The target is a DUF3284 domain-containing protein from Lactobacillales. Its site spans strands and helices, with aromatic side chains and methionines among polar and charged groups.

Target sequence: MKVEKKLNTSAENFYDKMMDSVIFDVRKATGKSITRKQLKNLTYVKQFSKNSSAKIVIEELVENRIYQFKTSTSRNEFVVRYEITPIDENKCQVIYNENMKSFGFMQQMNDMLLGIMLGFFRKRQFGKMLENMASAN

The starting design is a 63-residue minibinder with three helices: MTEPEKALARARSLAILRIFAFLHVNPFSDKNLRKAANAVETLDSPEEVLEAVFDVFDESLNQ

Predicted complex (target, then binder):
Amino acid sequence: MKVEKKLNTSAENFYDKMMDSVIFDVRKATGKSITRKQLKNLTYVKQFSKNSSAKIVIEELVENRIYQFKTSTSRNEFVVRYEITPIDENKCQVIYNENMKSFGFMQQMNDMLLGIMLGFFRKRQFGKMLENMASAN
Amino acid sequence: MTEPEKALARARSLAILRIFAFLHVNPFSDKNLRKAANAVETLDSPEEVLEAVFDVFDESLNQ
């Protein structure tokens, strides 16, 4: 799934707000306060509930331009990529891209069909998510 | 597992990954996180699980 949005915030501000959220997420999950320099290839686990968890891997950071991470369970993996292009000093374009993988042959086929059925609603929600990130305090 | 049970387990896995991908860059309120967790753990159809989680995203995005 790919979402593209022009935002009324600079590329630097969007990237900075995203990095602040990532560092907060790491601290909430691990209890560790880390710097941006420590993010690349960081792996940590989040508990969703007593019986459900997911692993997060931070894969690529290019300051003010690119952020890529991966989340996974035993069944599925999402690779999420943000690409940020300045338009001017007060505006940027953000391309959000996600790729889902299912582990196991039969799971891949069924998950693709389910994902297609719900794909339109997901694009609208992620477009609004990008707008909210641009305007967050 | 039966086919309905497999489909539900897949929907729950997808919901968890989507919630965590969102929270990674945009926190939920505690209320909305509890609603999402309840939906993933208690609803008995794949469509209901995913729709309820997307409804929580809409609520979070409109606050």

Binder helix 1 makes most of the contacts, helix 2 meets target Phe48 and Ser49, and helix 3 lies against the target's helical portion. All structures and outcomes here are computed predictions, with no experiment behind them. Each variant is compared with the reference, the best design so far, which is initially the starting design.

What is the predicted effect of binder Ser13 to Asp on binding?

Result: Neutral. Asp keeps the hydrogen bonds that this helix 1 serine makes to target Thr73 and Asn76, which suggests that either small polar side chain can do the job. Ser13 stays.

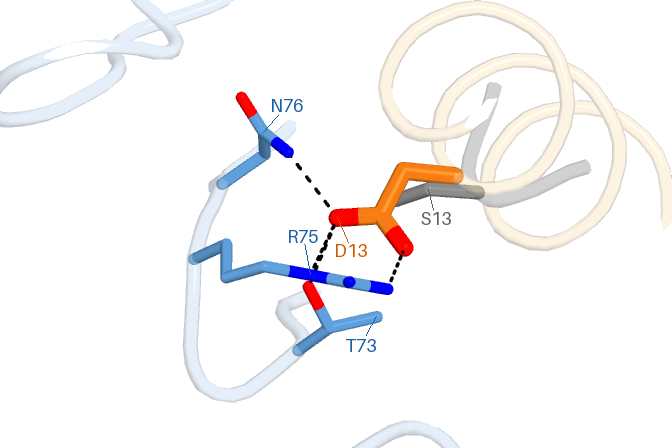
Binder Ser13 to Asp, with the old side chain in gray, the new one in orange, and target Thr73, Arg75 and Asn76 in blue. Only one of the repeated predictions is pictured each time, with dashes for its possible hydrogen bonds; the discussion ignores those that don't recur across predictions.

If binder Leu17 is changed to Tyr, does predicted binding suffer?

Result: No, it holds steady. On helix 1, Leu lies across target Thr71 to Thr73 and Asn76 to Phe78. Tyr keeps Phe78, reaches target Met100 and hydrogen-bonds to Glu98, while the binder shifts its position. The new contacts seem only to replace the old, and Leu17 stays.

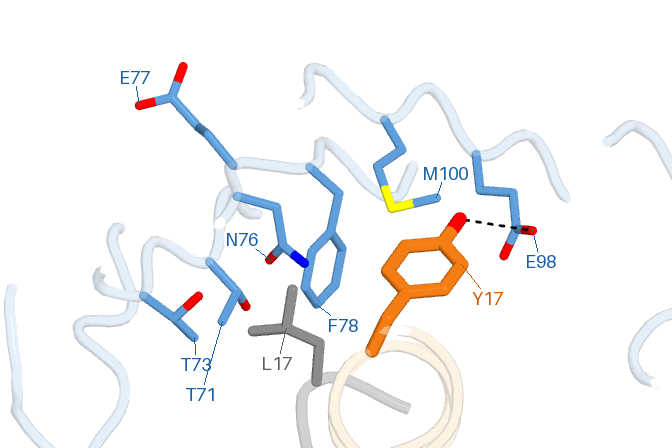
Binder Leu17 to Tyr, with target Thr71, Phe78, Glu98 and Met100.

Is binder Ile19 to Thr a predicted upgrade over the reference?

Result: No, it is a sideways move. Both side chains touch target Phe48 from helix 1, so the smaller, more polar Thr apparently offers the ring enough surface. The reference is unchanged.

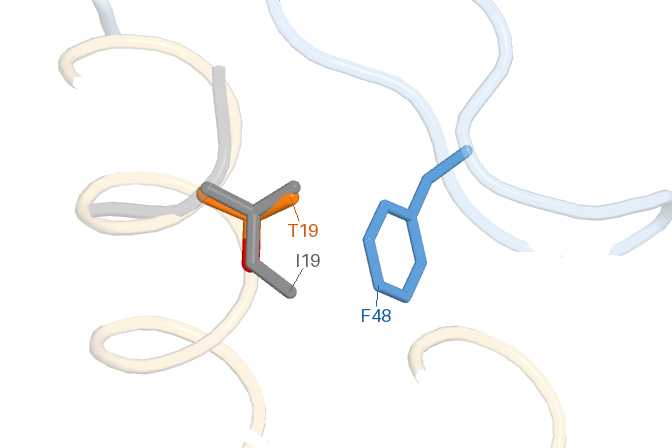
Binder Ile19 to Thr beside target Phe48.

How does binder Ala9 to Gln affect modelled binding?

Result: The effect is neutral. Ala, on helix 1, only grazes target Arg75, whereas Gln rests against it and forms a hydrogen bond. Such a bond may gain little over the ones both groups could make with water. The mutation is not kept.

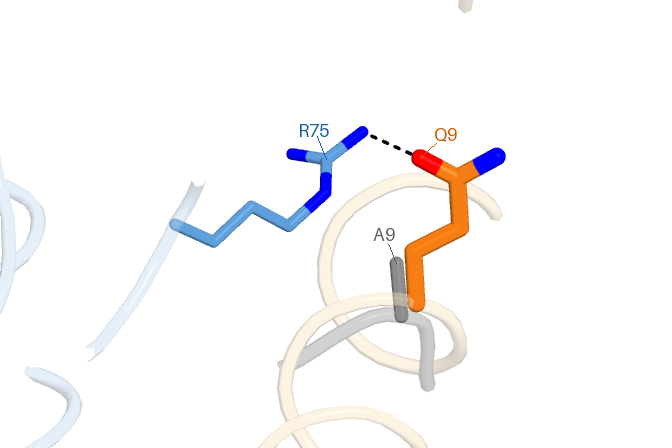
Binder Ala9 to Gln beside target Arg75.

Would binder Leu50 to Trp be expected to hurt binding?

Result: No, computed binding stays about level. This helix 3 position trades target Leu114 and Leu118 for Met117, and binder Phe54 also loses Leu118. One hydrophobic contact plausibly stands in for another. Leu50 remains.

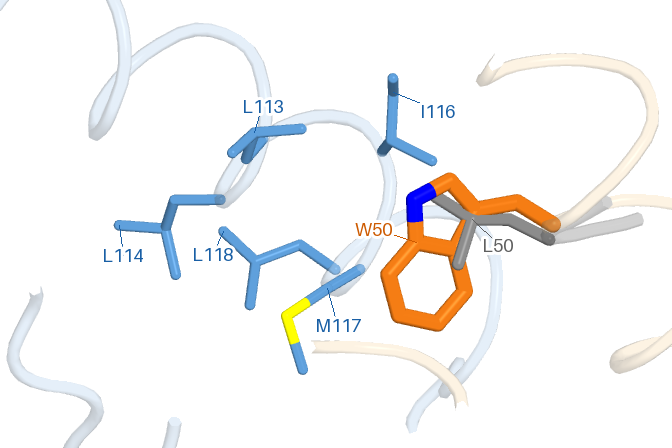
Binder Leu50 to Trp, with target Leu114, Met117 and Leu118.

Does binder Phe20 to Ala improve on the reference for predicted binding?

Result: Yes, it is a large upgrade. Phe projects from helix 1 against target Lys46, Phe48 and Ala54, and Ala retains only Phe48. Nearby, however, binder Leu23 gains contact with target Lys46, and binder His24 settles against target Tyr44. A likely reading is that the bulky ring keeps the helix from seating well on the strands. This variant becomes the reference.

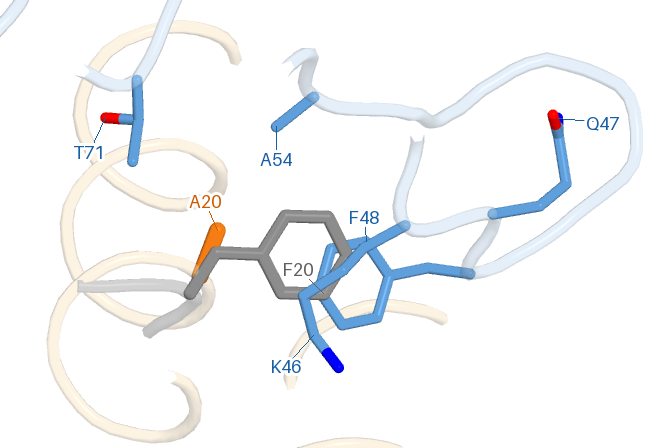
Binder Phe20 to Ala, with target Lys46, Phe48, Ala54 and Thr71.

What does binder Ala37 to Ile do for predicted binding?

Result: Positive. Both residues meet target Phe48 from helix 2, but the larger, branched Ile probably covers the ring more fully. Binder Ala20 also gains contact with target Thr71. Ile37 is carried forward alongside Ala20.

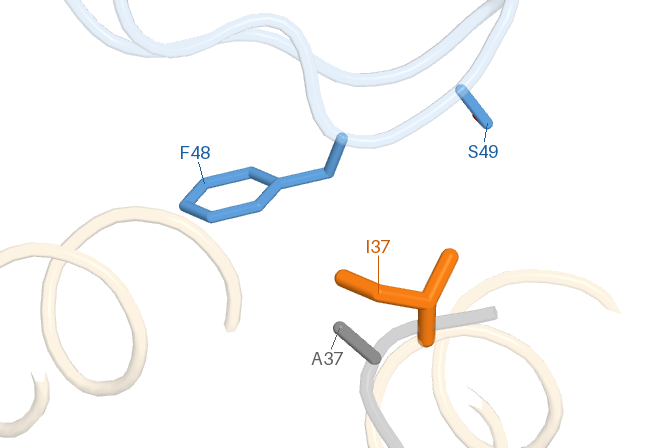
Binder Ala37 to Ile, with target Phe48 and Ser49.

If binder Leu23 becomes Asp, does modelled binding suffer?

Result: No, it improves. Leu, late in helix 1, touches target Lys46 and Phe48. Asp gives up Phe48 but forms salt bridges with target Lys28 and Lys46. These appear to outweigh both the nearby negative charge of target Asp25 and the loss of binder Asp30's bridge to Lys28. Asp23 joins the reference.

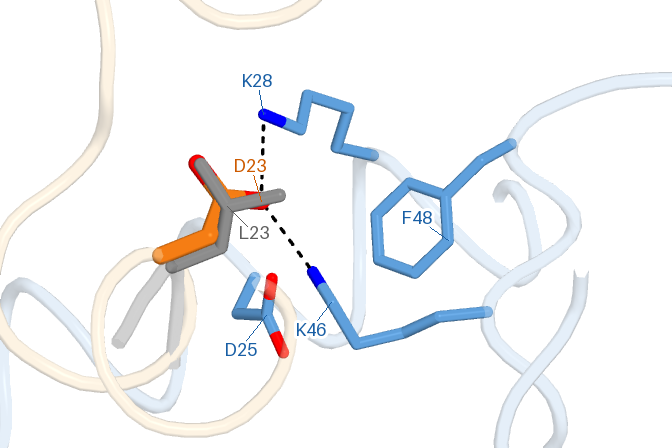
Binder Leu23 to Asp, with target Asp25, Lys28, Lys46 and Phe48.

Is binder Ala21 to Leu an upgrade in computed binding?

Result: No, the two are about even. Leu preserves this helix 1 position's contacts with target Phe69 and Phe78 and adds Phe126. The aromatic cluster seems to have room for a larger side chain without rewarding it, and Ala21 stays.

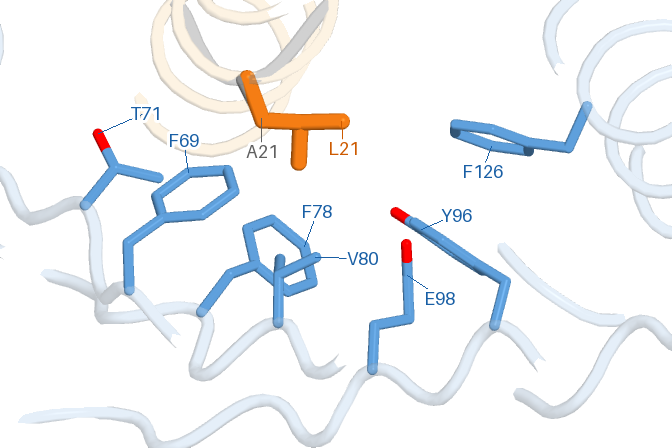
Binder Ala21 to Leu among target Phe69, Phe78 and Phe126.

What effect is binder Arg10 to His predicted to have on binding?

Result: A neutral one. His, on helix 1, still touches target Gln107, but exchanges the arginine's salt bridge with target Asp111 for a hydrogen bond to Asn76. The polar interactions may roughly balance. Arg10 is retained.

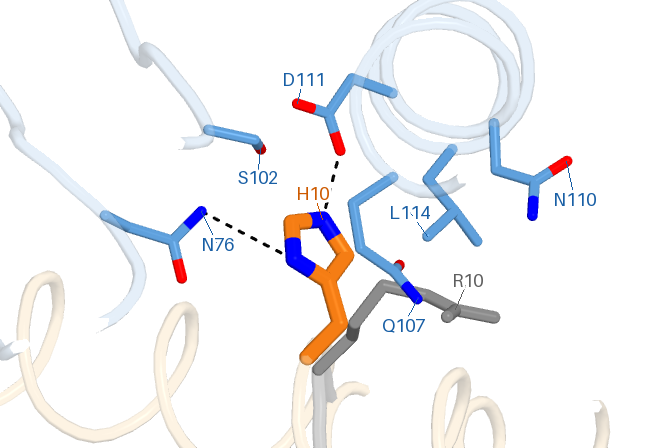
Binder Arg10 to His, with target Asn76, Gln107 and Asp111.

Does predicted binding weaken with binder Arg18 to Phe?

Result: No, it holds steady. Phe keeps the contact from helix 1 to target Phe78 but cannot form the salt bridge with target Glu98. That bridge therefore looks dispensable, at least with an aromatic replacement. The reference keeps Arg18.

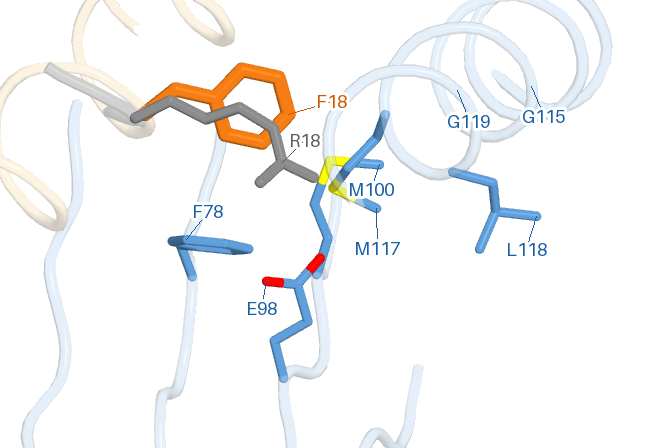
Binder Arg18 to Phe, with target Phe78, Glu98 and Met100.

Is binder Ala7 to Asn a step up in modelled binding?

Result: No, it is a step sideways. Ala, early in helix 1, has no consistent partner, and Asn merely brushes target Asn110 and Leu113. Neighbouring binder residues pick up target Phe105 while binder Arg10 loses its salt bridge, possibly an even exchange. Ala7 stays.

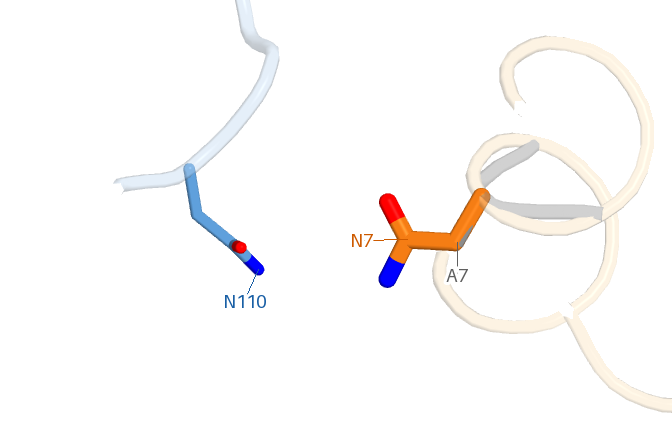
Binder Ala7 to Asn near target Asn110.

What is the computed effect of binder Leu17 to Thr on binding?

Result: Positive. Thr covers less of the target than Leu, but stays against target Thr71 and Ser72, adding a backbone hydrogen bond with Thr71 and a hydrogen bond to Asn76. Tyr also offers a hydroxyl here without benefit, so the gain plausibly comes from a short side chain that suits these nearby polar groups. Thr17 enters the reference.

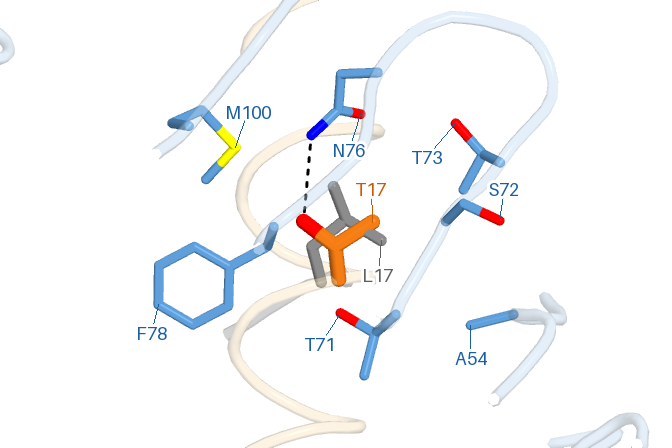
Binder Leu17 to Thr, with target Thr71, Ser72, Asn76 and Phe78.

If binder Val25 is changed to Thr, is binding expected to suffer?

Result: No, it is predicted to stay much the same. At the end of helix 1, Thr keeps valine's contacts with target Met18 and Met133, adding Phe69 and a backbone hydrogen bond with Ser21. Their similar shapes may explain the tie. Val25 remains.

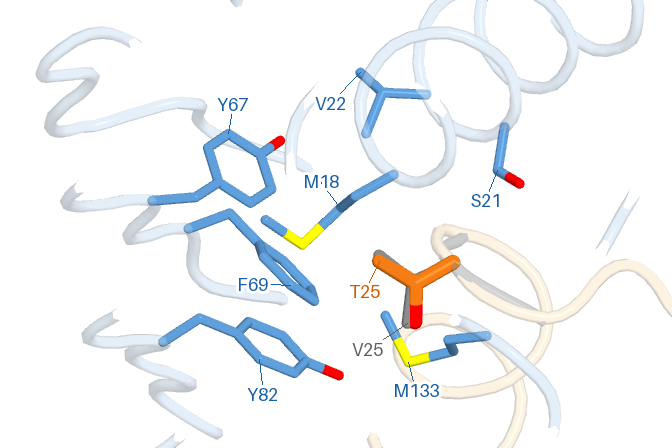
Binder Val25 to Thr, with target Met18, Ser21, Phe69 and Met133.

Is binder Asn26 to Tyr a predicted upgrade?

Result: No, it roughly matches the reference. In the loop after helix 1, Asn touches target Met133, whereas Tyr lies against target Met129 and Asn132 and hydrogen-bonds to the latter. Hydrophobic contacts lost by binder Leu50 and Phe54 may offset this. Asn26 stays.

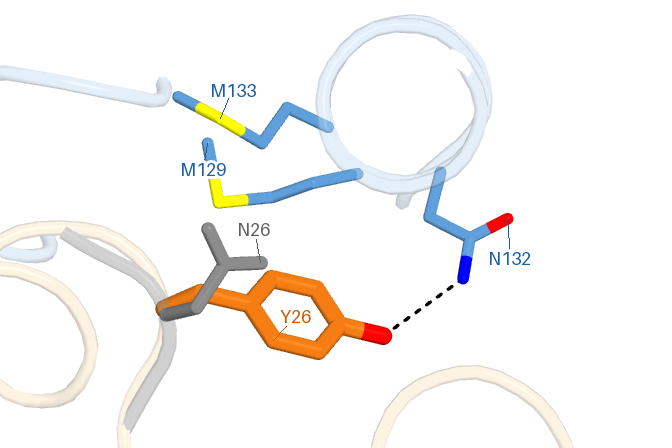
Binder Asn26 to Tyr, with target Met129, Asn132 and Met133.

What is the effect of binder Asp23 to His on modelled binding?

Result: Negative. The salt bridges from this helix 1 position to target Lys28 and Lys46 give way to a hydrogen bond with Lys46. Binder Asp30 regains its bridge to target Lys28, apparently without making up the loss. Both His and Leu trail Asp, which points to the negative charge as the useful feature. Asp23 is kept.

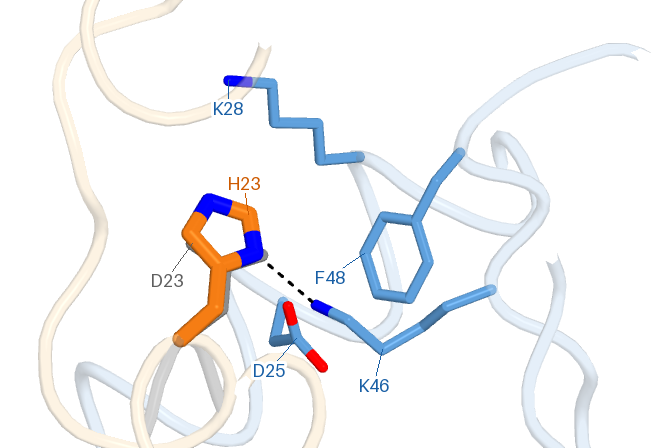
Binder Asp23 to His, with target Asp25, Lys28, Lys46 and Phe48.

Would binder Arg34 to Tyr harm predicted binding?

Result: No, it holds about level. Arg, on helix 2, hydrogen-bonds to the backbone of target Phe48, while Tyr finds no lasting contact. The bond seems to contribute little, and the reference is unchanged.

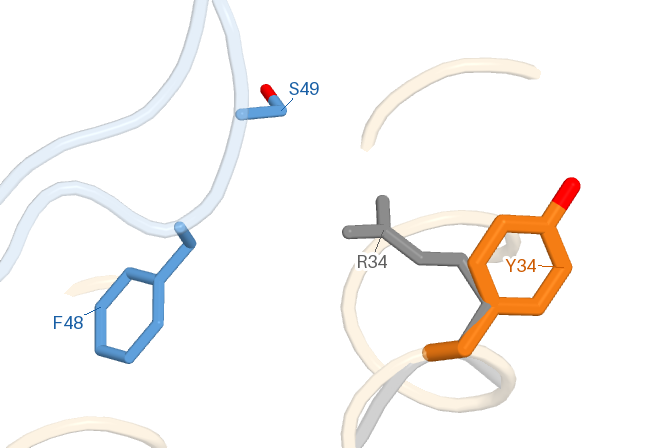
Binder Arg34 to Tyr, with target Phe48 and Ser49.

The best design overall carries Phe20 to Ala, Ala37 to Ile, Leu23 to Asp and Leu17 to Thr. It ranks far above the start in predicted binding, and its interface is modelled with confidence.

Final sequence: MTEPEKALARARSLAITRIAAFDHVNPFSDKNLRKAINAVETLDSPEEVLEAVFDVFDESLNQ

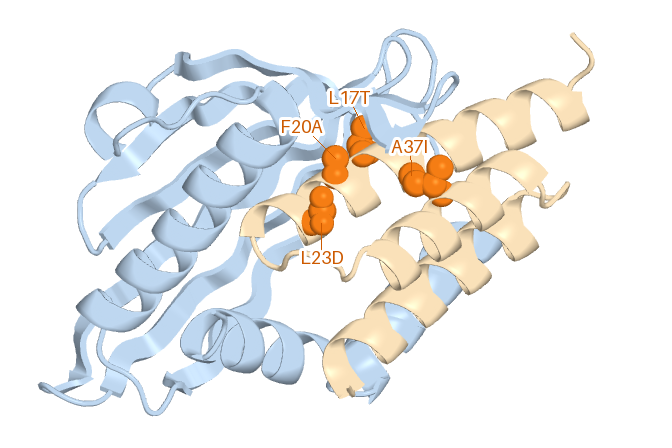
The final complex, with the target in pale blue, the binder in pale orange and the side chains that differ from the start as orange spheres.

Against this target, the predictions favor a binder whose first helix fits closely along the strands. That means a small residue such as Ala at binder position 20, the source of the largest gain, and a short hydrogen-bonding one such as Thr at 17, facing target Thr71 and Asn76. They also favor Asp at binder position 23, pairing with target Lys28 and Lys46, and a larger hydrophobic side chain such as Ile at 37, against target Phe48.

The modelled interface also rests on binder His24, which hydrogen-bonds to target Asp25, Tyr44 and Tyr67, and on binder Phe54 and Leu61, which lie against the target's helices. No variant changes these, so their importance is inferred from contacts alone. Binder position 13 accepts Ser or Asp, 18 accepts Arg or Phe, and 19 and 25 each tolerate Thr.

The predictions argue against a bulky ring at binder position 20 and against giving up the negative charge at 23. Larger side chains at binder positions 7, 9, 21, 26 and 50 bring no clear predicted benefit, even where they add a contact or a hydrogen bond.